# Antibody substitutions against an EthD domain-containing protein

The target is an EthD domain-containing protein from Eubacteriales.

Target sequence: MVIFQIMYPYGEDRRFDIEYYLKSHLVNAKKLLGKACLKVEVTRGFKEFYQDTTPFFAFSARLVFENEETFFKAYTEDVDTFLMEDIPRFTDIAPVWQLEEIVYQETSI

Starting antibody Fv, with each chain numbered sequentially: VH: EVQLVESGGGLVQPGGSLRLSCAASGFWIELFRIHWVRQAPGKGLEWLGEINPRFGITDYADSVKGRFTISADTSKNTAYLQMNSLRAEDTAVYYCARSSIFPLFGMFSYWGQGTLVTVSS VL: DIQMTQSPSSLSASVGDRVTITCRASQDISDGLAWYQQKPGKAPKLLIYSADTLRSGVPSRFSGSGSGTDFTLTISSLQPEDFATYYCQQYDSSPFTFGQGTKVEIK

Folding the sequences together gives this model.
């Protein structure tokens, strides 16, 4: 399993329109990625754990794919262009991105 | 809509300097790479260099290295090409172009209209 | 630097003809190859990227093939609006070099 991880660093007075993100940005992203995208999770950061202060990331998204081959087949130029051009419509935060591989997973009973 | 608009072209004497601007709209330049490409009259395309504006990382073709400098001002959403020690062979139409930061899509999907630079005594 | 060599330098063809343009890289560039169309007085326009992937909105008569060092642009049925100069470009590694161009004339 491969994860496309997008993280929006926290900044004081930064804008993040979560309603547009969920109702428009993600809806369109999922349409373009199609069935290749197995799962989407979006999280809001609310506290830094050790100092109990502002979080490192205001928002994060995880898009799950079966493997690298499936991801790169789905992540076309059209997908890349939409994702990058749509960012200013919901936030003034420049995200950071990485690809991750699930190396261990367990679900509690 | 995505647009790139070059400006600052004109007539300049050999040995002179000129600064070109590439004003972007419809996207933030810090989320992409910006390239400069020139085309001499009746000739082919020549890549000159690039900038990753978010990190200020640049690279140049050997033909212009040391004479040309690429910079960006993300607050103005604009990239620049500073050209020094200009020669007659630098006469060309200068284009700016955008590519993805993702190397798989490093091709130039959007281009400006170009600005003409004439280096003549 | 990676040198890109296009062939032919120019060609003339009739409407409806199949046209083939080749591009050779001086070293392996994998699939990091783009094709551009340029009409007189205009900026280049991207047709194909990743050697064989057609850009959205480009007519299906255009196709690309190849990998490594040898690449081909094909126009399956030449149309009057395809009169232009075509450039290949590698973007595998900097500096991102262009082929010298192929001028296609309709006759």
């Amino acid at each position: 399993m491969v994860i496309f991880q997008i993280m929006y660093p926290y900044g004081e007075d930064r804008r993040f329109d979560i309603e547009y993100y969920l109702k428009s940005h993600l809806v369109n992203a999922k349409k373009l990625l199609g069935k290749a995208c197995l799962k989407v999770e979006v999280t809001r950061g609310f506290k830094e754990f050790y100092q109990d202060t502002t979080p490192f990331f205001a928002f994060s998204a995880r898009l799950v794919f079966e493997n690298e081959e499936t991801f790169f087949k789905a992540y076309t130029e059209d997908v890349d262009t939409f994702l990058m051009e749509d960012i200013p419509r919901f936030t003034d935060i420049a995200p950071v991105w990485q690809l991750e591989e699930i190396v261990y997973q367990e679900t509690s009973i | 809509e995505v647009q790139l608009v070059e400006s600052g072209g004109g007539l300049v004497q050999p040995g002179g300097s000129l600064r070109l601007s590439c004003a972007a709209s419809g996207f933030w330049i810090e989320l992409f790479r910006i390239h400069w490409v020139r085309q001499a009259p009746g000739k082919g395309l020549e890549w000159l260099g690039e900038i990753n504006p978010r990190f200020g990382i640049t690279d140049y073709a050997d033909s212009v290295k040391g004479r040309f400098t690429i910079s960006a001002d993300t607050s103005k959403n604009t990239a620049y090409l500073q050209m020094n020690s200009l020669r007659a062979e630098d006469t060309a139409v200068y284009y700016c172009a955008r590519s993805s930061i993702f190397p798989l899509f490093g091709m130039f999907s959007y281009w400006g209209q170009g600005t003409l630079v004439t280096v003549s005594s | 630097d990676i040198q890109m060599t296009q062939s032919p330098s120019s060609l003339s063809a009739s409407v409806g003809d199949r046209v083939t343009i080749t591009c050779r890289a001086s070293q392996d560039i994998s699939d990091g190859l783009a094709w551009y169309q340029q009409k007189p007085g205009k900026a280049p326009k991207l047709l194909i990227y990743s050697a064989d992937t057609l850009r959205s909105g480009v007519p299906s008569r255009f196709s690309g093939s190849g990998s490594g060092t040898d690449f081909t642009l094909t126009i399956s049925s030449l149309q009057p609006e395809d009169f232009a100069t075509y450039y290949c470009q590698q973007y595998d590694s900097s500096p991102f070099t262009f082929g010298q161009g192929t001028k296609v004339e309709i006759k």

All structures and outcomes here are model predictions, and none is an experimental measurement.

## Heavy Phe27→Trp + Arg54→Gly

What follows from a larger ring in CDR-H1 and the removal of a side chain in CDR-H2?

Prediction: Predicted binding is greatly reduced. Heavy Arg54 lies against target Ala94 and hydrogen-bonds to the backbone of Ala94 and Pro95, while glycine holds no contact. Heavy Trp27 also loses phenylalanine's faint touch on target Glu85, but the missing hydrogen bonds seem the likelier cost.

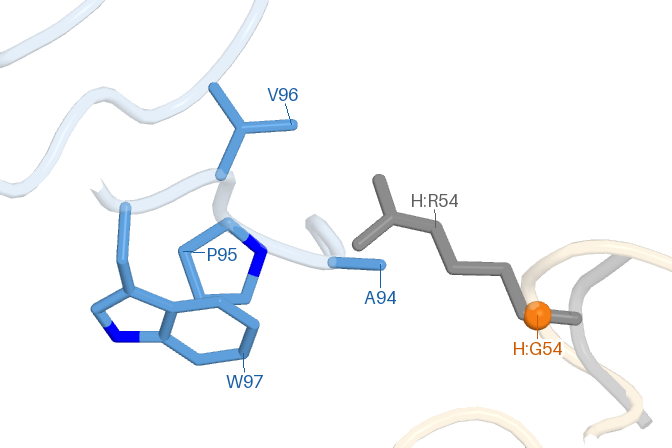
Heavy Arg54→Gly near target Ala94, Pro95 and Trp97, with the old side chain gray, the new one orange and target residues blue. Dashes in these pictures mark polar contacts in a single prediction; the text goes by what most predictions agree on, which may be fewer bonds.

## Heavy Leu104→Arg + light Phe96→Tyr

How does the design respond to more polar side chains in both CDR3 loops?

Prediction: Predicted affinity rises, and this variant becomes the current lead. The contacts do not explain why: heavy Arg104 gives up leucine's packing on target Phe72 without finding a steady partner, and light position 96 has none before or after.

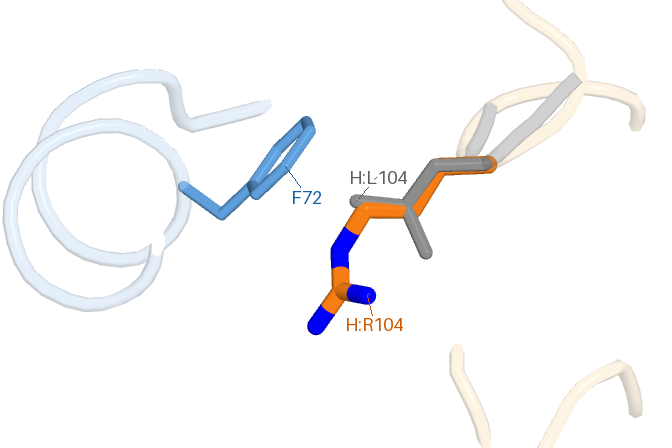
Heavy Leu104→Arg beside target Phe72.

## Heavy Trp28→Val + Arg54→Met + Phe105→His

What comes of changing one contact residue in each heavy CDR?

Prediction: Predicted affinity falls sharply. Heavy Val28 keeps target Pro88 but loses Asp92, and heavy Met54 trades backbone hydrogen bonds for packing on target Ala94 and Trp97. Heavy His105 hydrogen-bonds to target Asp80 and the Tyr75 backbone, yet these new bonds evidently cannot rescue the combination.

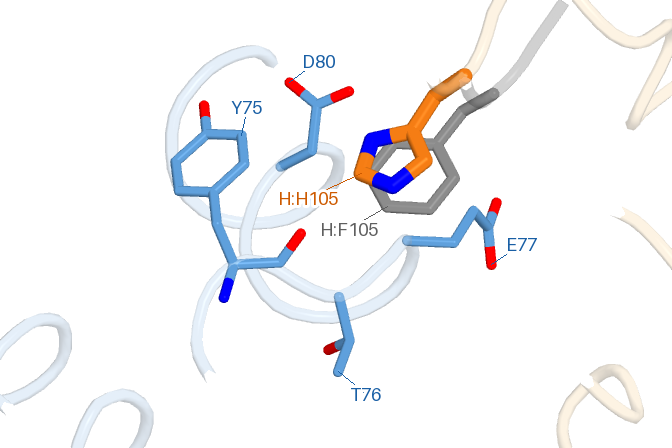
Heavy Phe105→His among target Tyr75, Thr76, Glu77 and Asp80.

## Heavy Phe32→Tyr + Phe102→Met

What if one interface ring gains a hydroxyl and another becomes a flexible chain?

Prediction: Modelled binding is much reduced. Heavy Tyr32 still rests on target Met84, and heavy Met102 adds target Phe72 to the existing Tyr75 contact. Light Arg55 even gains a salt bridge to target Glu77, so the contacts leave the decline unexplained.

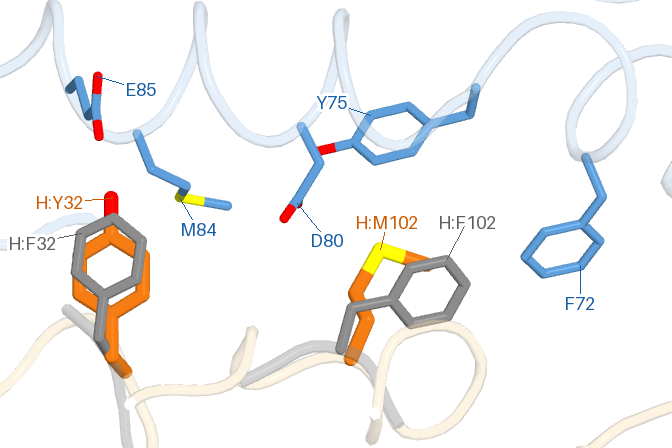
Heavy Phe32→Tyr and Phe102→Met near target Phe72, Tyr75 and Met84.

## Heavy Phe32→Leu + Arg98→Tyr + Tyr110→Phe

How does the design fare with three changes facing the target's Thr81–Glu85 helix?

Prediction: There is a large fall in predicted affinity. Heavy Leu32 retains target Met84, and heavy Phe110 settles on target Thr81. However, neutral heavy Tyr98 only grazes Thr81, and arginine's salt bridge to target Glu85 disappears, plausibly the main loss.

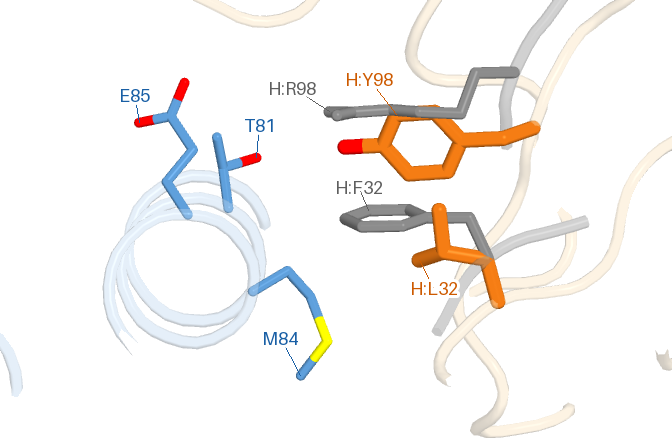
Heavy Phe32→Leu and Arg98→Tyr beside target Thr81, Met84 and Glu85.

## Heavy Leu31→Ile + light Tyr49→Trp

What do a leucine isomer in CDR-H1 and a larger framework ring do?

Prediction: Predicted binding is strongly reduced. Heavy Ile31 keeps target Ile87 and Ala94 while adding Met84 and Trp97, and light Trp49 meets target Glu77 as tyrosine does. The wider packing offers no explanation for the drop.

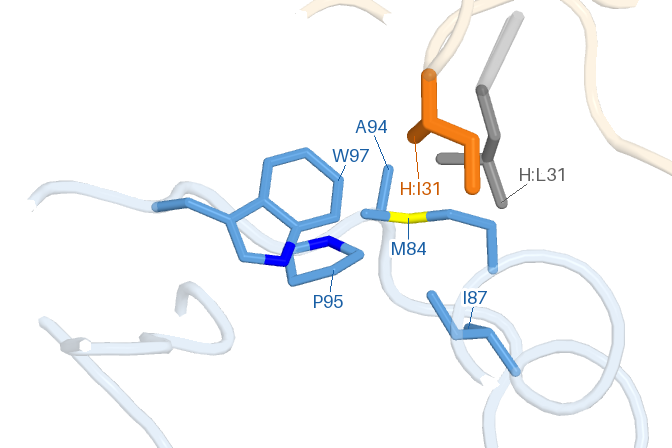
Heavy Leu31→Ile among target Met84, Ile87, Ala94 and Trp97.

## Heavy Arg54→Phe + Met107→Gln

What happens with an aromatic ring in CDR-H2 and an amide in CDR-H3?

Prediction: Predicted affinity falls steeply. Heavy Phe54 packs on target Trp97, but its ring has no donor to replace arginine's backbone hydrogen bonds. Heavy Gln107 barely reaches target Glu77, against which methionine packs. Either loss could contribute.

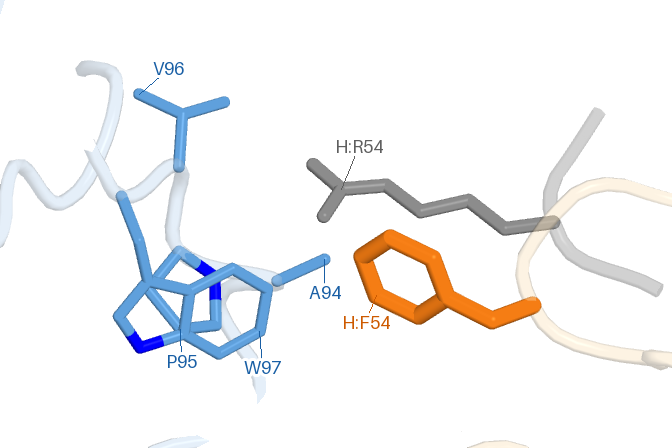
Heavy Arg54→Phe near target Ala94, Pro95 and Trp97.

## Heavy Trp28→Leu + Phe102→Lys + Phe105→Ile

What results when three aromatic residues become non-aromatic?

Prediction: Predicted binding is greatly reduced, and the antibody has no reliable placement on the target. In the current lead, heavy Trp28 covers target Pro88 and Asp92, while the two phenylalanines share target Tyr75. Removing all three rings probably sacrifices too much packing surface.

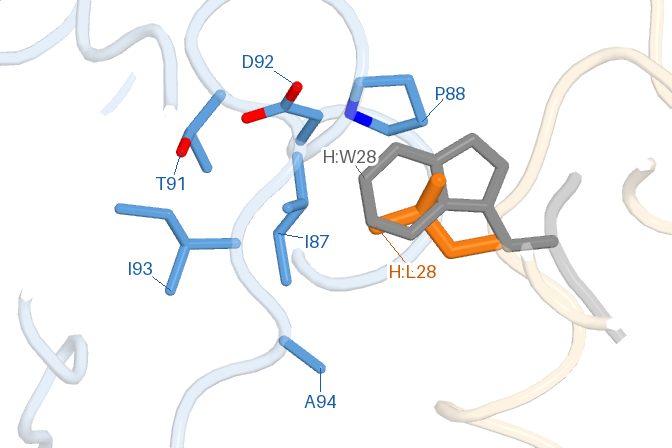
Heavy Trp28→Leu with target Ile87, Pro88 and Asp92.

## Heavy Arg54→Gln + Met107→Val

How do shorter, uncharged side chains behave at these two positions?

Prediction: Predicted affinity falls. Heavy Gln54 stays against target Ala94 but makes neither backbone hydrogen bond, perhaps for lack of reach. Heavy Val107 only brushes target Glu77, although heavy Ser109 and light Tyr49 gain hydrogen bonds to that residue.

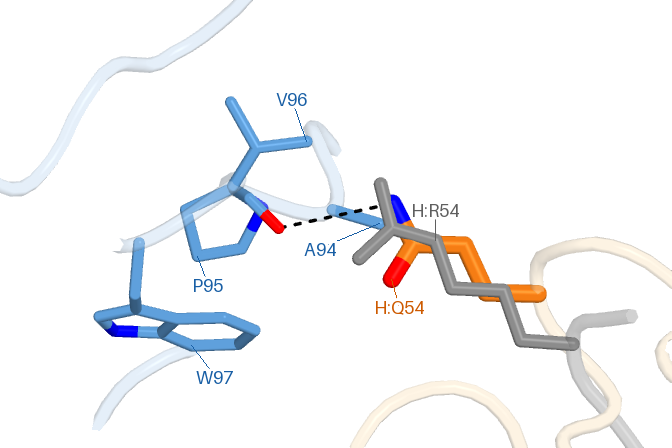
Heavy Arg54→Gln beside target Ala94 and Pro95.

## Heavy Arg98→Met + Ser100→Tyr

What is the effect of changing two polar residues early in CDR-H3?

Prediction: Computed binding is far weaker, with no dependable pose. In the current lead, heavy Arg98 pairs with target Glu85 and heavy Ser100 hydrogen-bonds to target Asp80. Methionine cannot form a salt bridge, and tyrosine may be too bulky for serine's place.

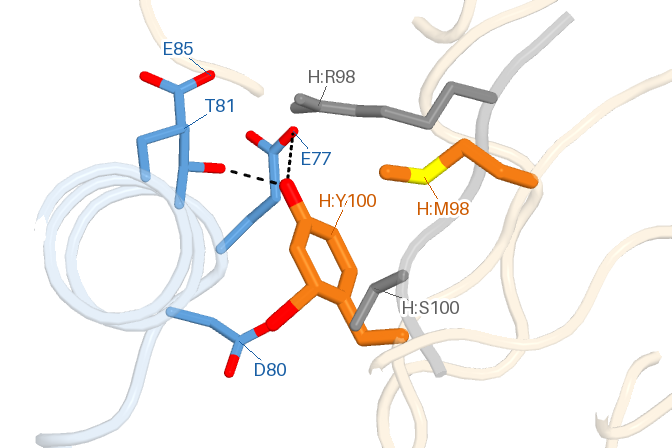
Heavy Arg98→Met and Ser100→Tyr near target Asp80, Thr81 and Glu85.

## Heavy Phe32→Tyr + Phe105→Asn

What if two interface phenylalanines become more polar?

Prediction: Predicted binding is markedly reduced. Heavy Tyr32 keeps target Met84, but heavy Asn105 merely skims target Phe72 and Tyr75, where phenylalanine spans Tyr75, Thr76, Glu77 and Asp80. A small amide seems unable to cover that surface, though Tyr32 may share the blame.

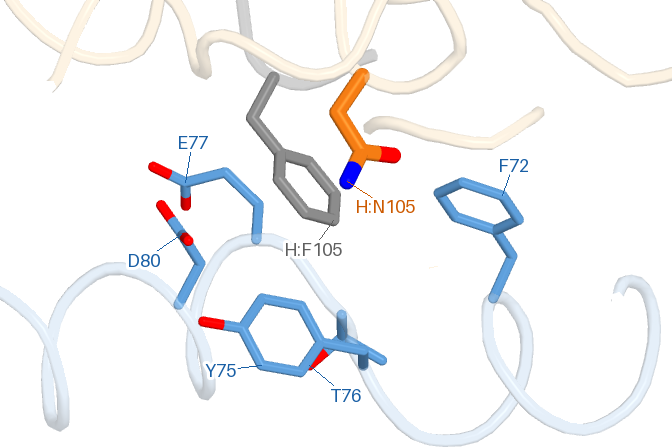
Heavy Phe105→Asn facing target Tyr75, Thr76, Glu77 and Asp80.

## Heavy Arg54→Glu + Phe102→Val + Phe105→His

How does a CDR-H2 charge reversal combine with two smaller CDR-H3 residues?

Prediction: Predicted affinity falls a long way, and the binding pose is uncertain. Glutamate cannot donate arginine's hydrogen bonds to the target backbone at Ala94 and Pro95. Valine and histidine also offer target Tyr75 less hydrophobic surface, so several losses may add up.

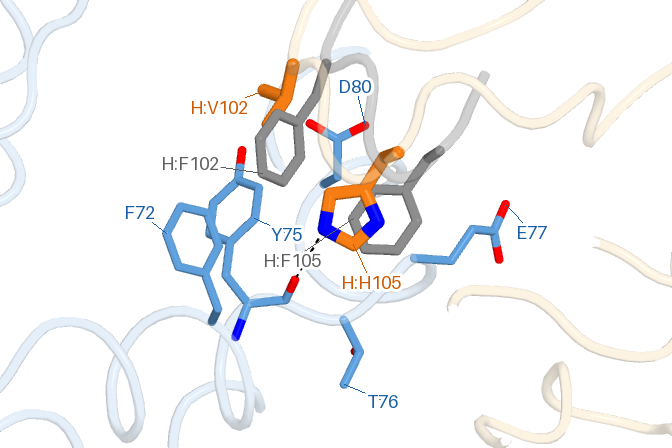
Heavy Phe102→Val and Phe105→His near target Phe72, Tyr75 and Asp80.

## Heavy Asn52→Ile + Arg54→Tyr

What do isoleucine and tyrosine bring to CDR-H2?

Prediction: Predicted binding is improved, making this the current lead. Heavy Tyr54 packs on target Ala94 and Trp97 and keeps a hydrogen bond to the Pro95 backbone. Its ring and hydroxyl plausibly combine packing with a polar anchor. Heavy position 52 has no steady target contact either way, but an indirect contribution remains possible.

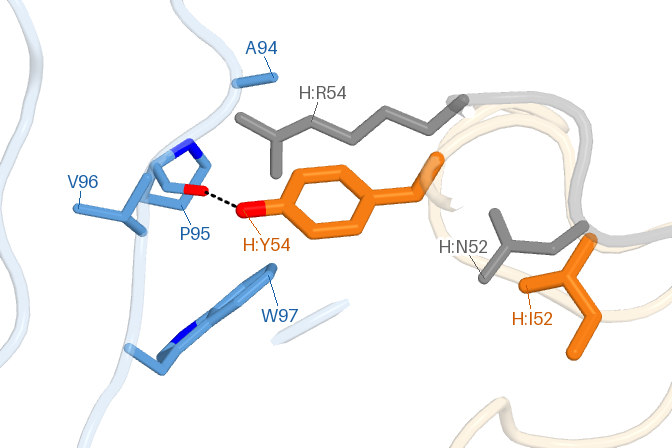
Heavy Asn52→Ile and Arg54→Tyr near target Ala94, Pro95 and Trp97.

## Heavy Glu30→Leu + Ile101→Leu + Phe102→Leu

What happens with three new leucines across CDR-H1 and CDR-H3?

Prediction: Predicted affinity rises, and all three substitutions join the current lead. Heavy Leu30 lightly touches target Ala94, where glutamate has no steady contact. Heavy Leu101 preserves packing on target Met84, and heavy Leu102 keeps target Tyr75 while releasing Phe72. Heavy Arg104 gains a hydrogen bond to the Tyr75 backbone, so a better-seated loop may be responsible.

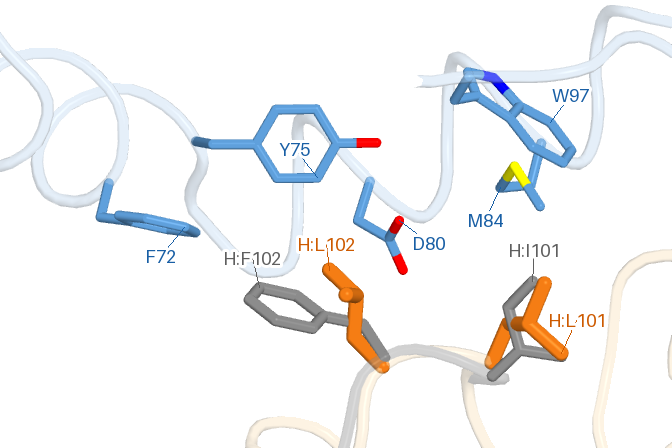
Heavy Ile101→Leu and Phe102→Leu near target Phe72, Tyr75 and Met84.

## Heavy Tyr54→Leu + Leu101→Phe + Arg104→Leu

How does the design fare with purely hydrophobic residues at these three sites?

Prediction: Predicted binding is heavily reduced. Heavy Leu54 keeps target Trp97 but loses the Pro95 hydrogen bond, and heavy Leu104 loses arginine's bonds to the target backbone at Phe72 and Tyr75. Heavy Phe101 adds target Trp97 to its Met84 contact, apparently too little to compensate.

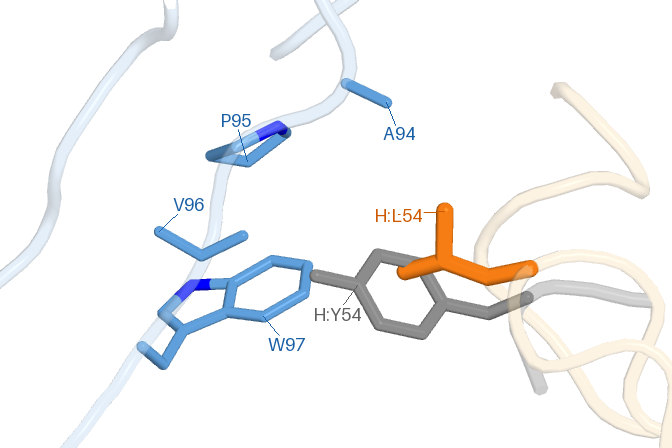
Heavy Tyr54→Leu beside target Pro95 and Trp97.

## Heavy Leu102→Met + Phe105→Trp + light Thr53→Ile

What follows from methionine and tryptophan in CDR-H3, with isoleucine in CDR-L2?

Prediction: Predicted binding is essentially unchanged, and the current lead stays. Heavy Trp105 covers the same target residues as phenylalanine, suggesting that a larger ring fits. Heavy Met102 leaves target Tyr75 and grazes Asp80, heavy Arg104 loses its backbone bonds, and light position 53 remains out of contact. Nothing in the contacts shows what offsets these losses.

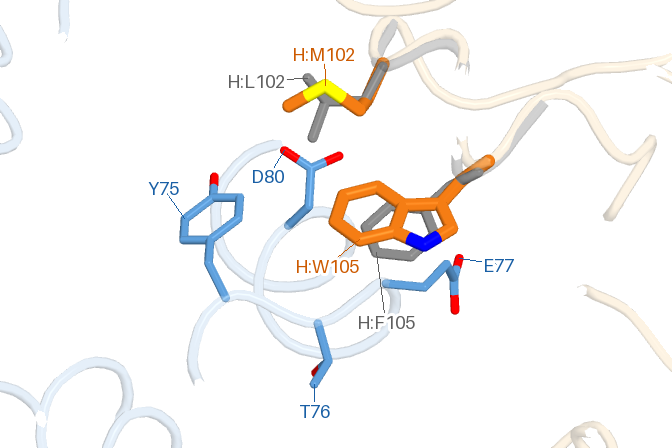
Heavy Leu102→Met and Phe105→Trp among target Tyr75, Thr76, Glu77 and Asp80.

## Heavy Leu30→Trp + Leu102→Gln

What if one leucine becomes aromatic and another polar?

Prediction: Predicted affinity falls. Heavy Trp30 packs more fully on target Ala94, but heavy Gln102 abandons target Tyr75 and scarcely touches Asp80. Methionine shifts similarly in the previous variant without a net cost, so glutamine's polarity or the bulk of Trp30 may matter more.

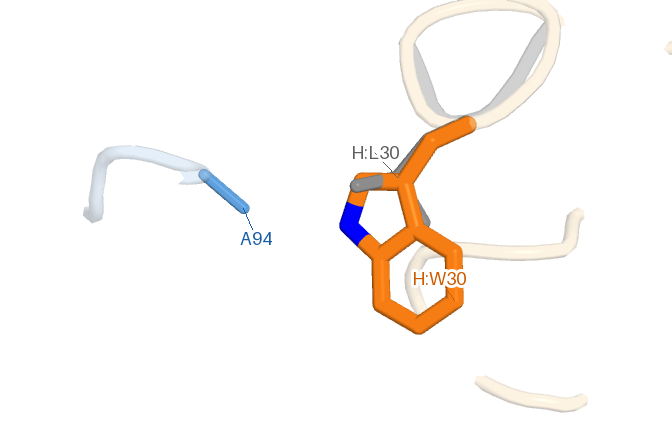
Heavy Leu30→Trp beside target Ala94.

## What the target wants from a binder

The best design carries heavy Glu30→Leu + Asn52→Ile + Arg54→Tyr + Ile101→Leu + Phe102→Leu + Leu104→Arg, with light Phe96→Tyr. Its predicted binding is greatly improved over the start, and its interface is modelled with confidence.

Final sequence: VH: EVQLVESGGGLVQPGGSLRLSCAASGFWILLFRIHWVRQAPGKGLEWLGEIIPYFGITDYADSVKGRFTISADTSKNTAYLQMNSLRAEDTAVYYCARSSLLPRFGMFSYWGQGTLVTVSS VL: DIQMTQSPSSLSASVGDRVTITCRASQDISDGLAWYQQKPGKAPKLLIYSADTLRSGVPSRFSGSGSGTDFTLTISSLQPEDFATYYCQQYDSSPYTFGQGTKVEIK

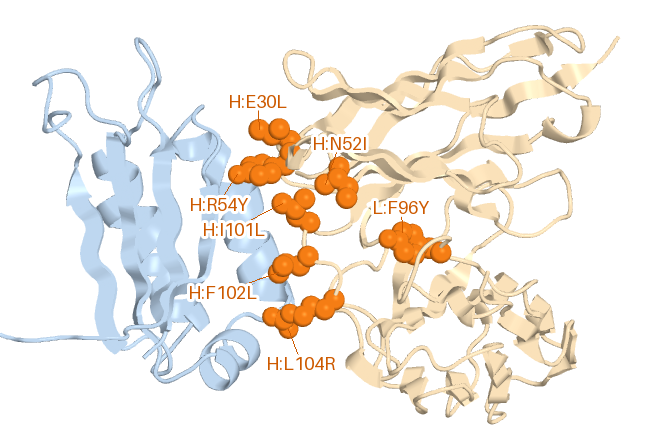
The final complex, with the target pale blue, the antibody pale orange and side chains that differ from the start as orange spheres.

The predictions favor broad hydrophobic coverage, mostly from the heavy chain. Heavy Trp28 spreads over target Ile87, Pro88 and Asp92–Ala94, while heavy Leu31, Phe32 and Leu101 gather around target Met84. Heavy Leu102 meets target Tyr75, and a large aromatic at heavy 105, phenylalanine or possibly tryptophan, spans target Tyr75–Glu77 and Asp80. Heavy Met107 and light Tyr49 rest against target Glu77.

They also favor well-placed polar partners: heavy Arg98 for target Glu85, small heavy Ser100 for target Asp80, and heavy Arg104 for the target backbone at Phe72 and Tyr75. Heavy 54 appears to need a long hydrogen-bond donor that reaches the target's Pro95 backbone, such as arginine or the final design's tyrosine, which also packs on target Trp97.

The predictions argue against losing that bond, neutralizing heavy Arg98, shrinking heavy Trp28 or Phe105, or replacing heavy Phe32. Extra contacts alone are no assurance of better predicted binding. Because every variant combines substitutions, these preferences for individual positions remain inferences.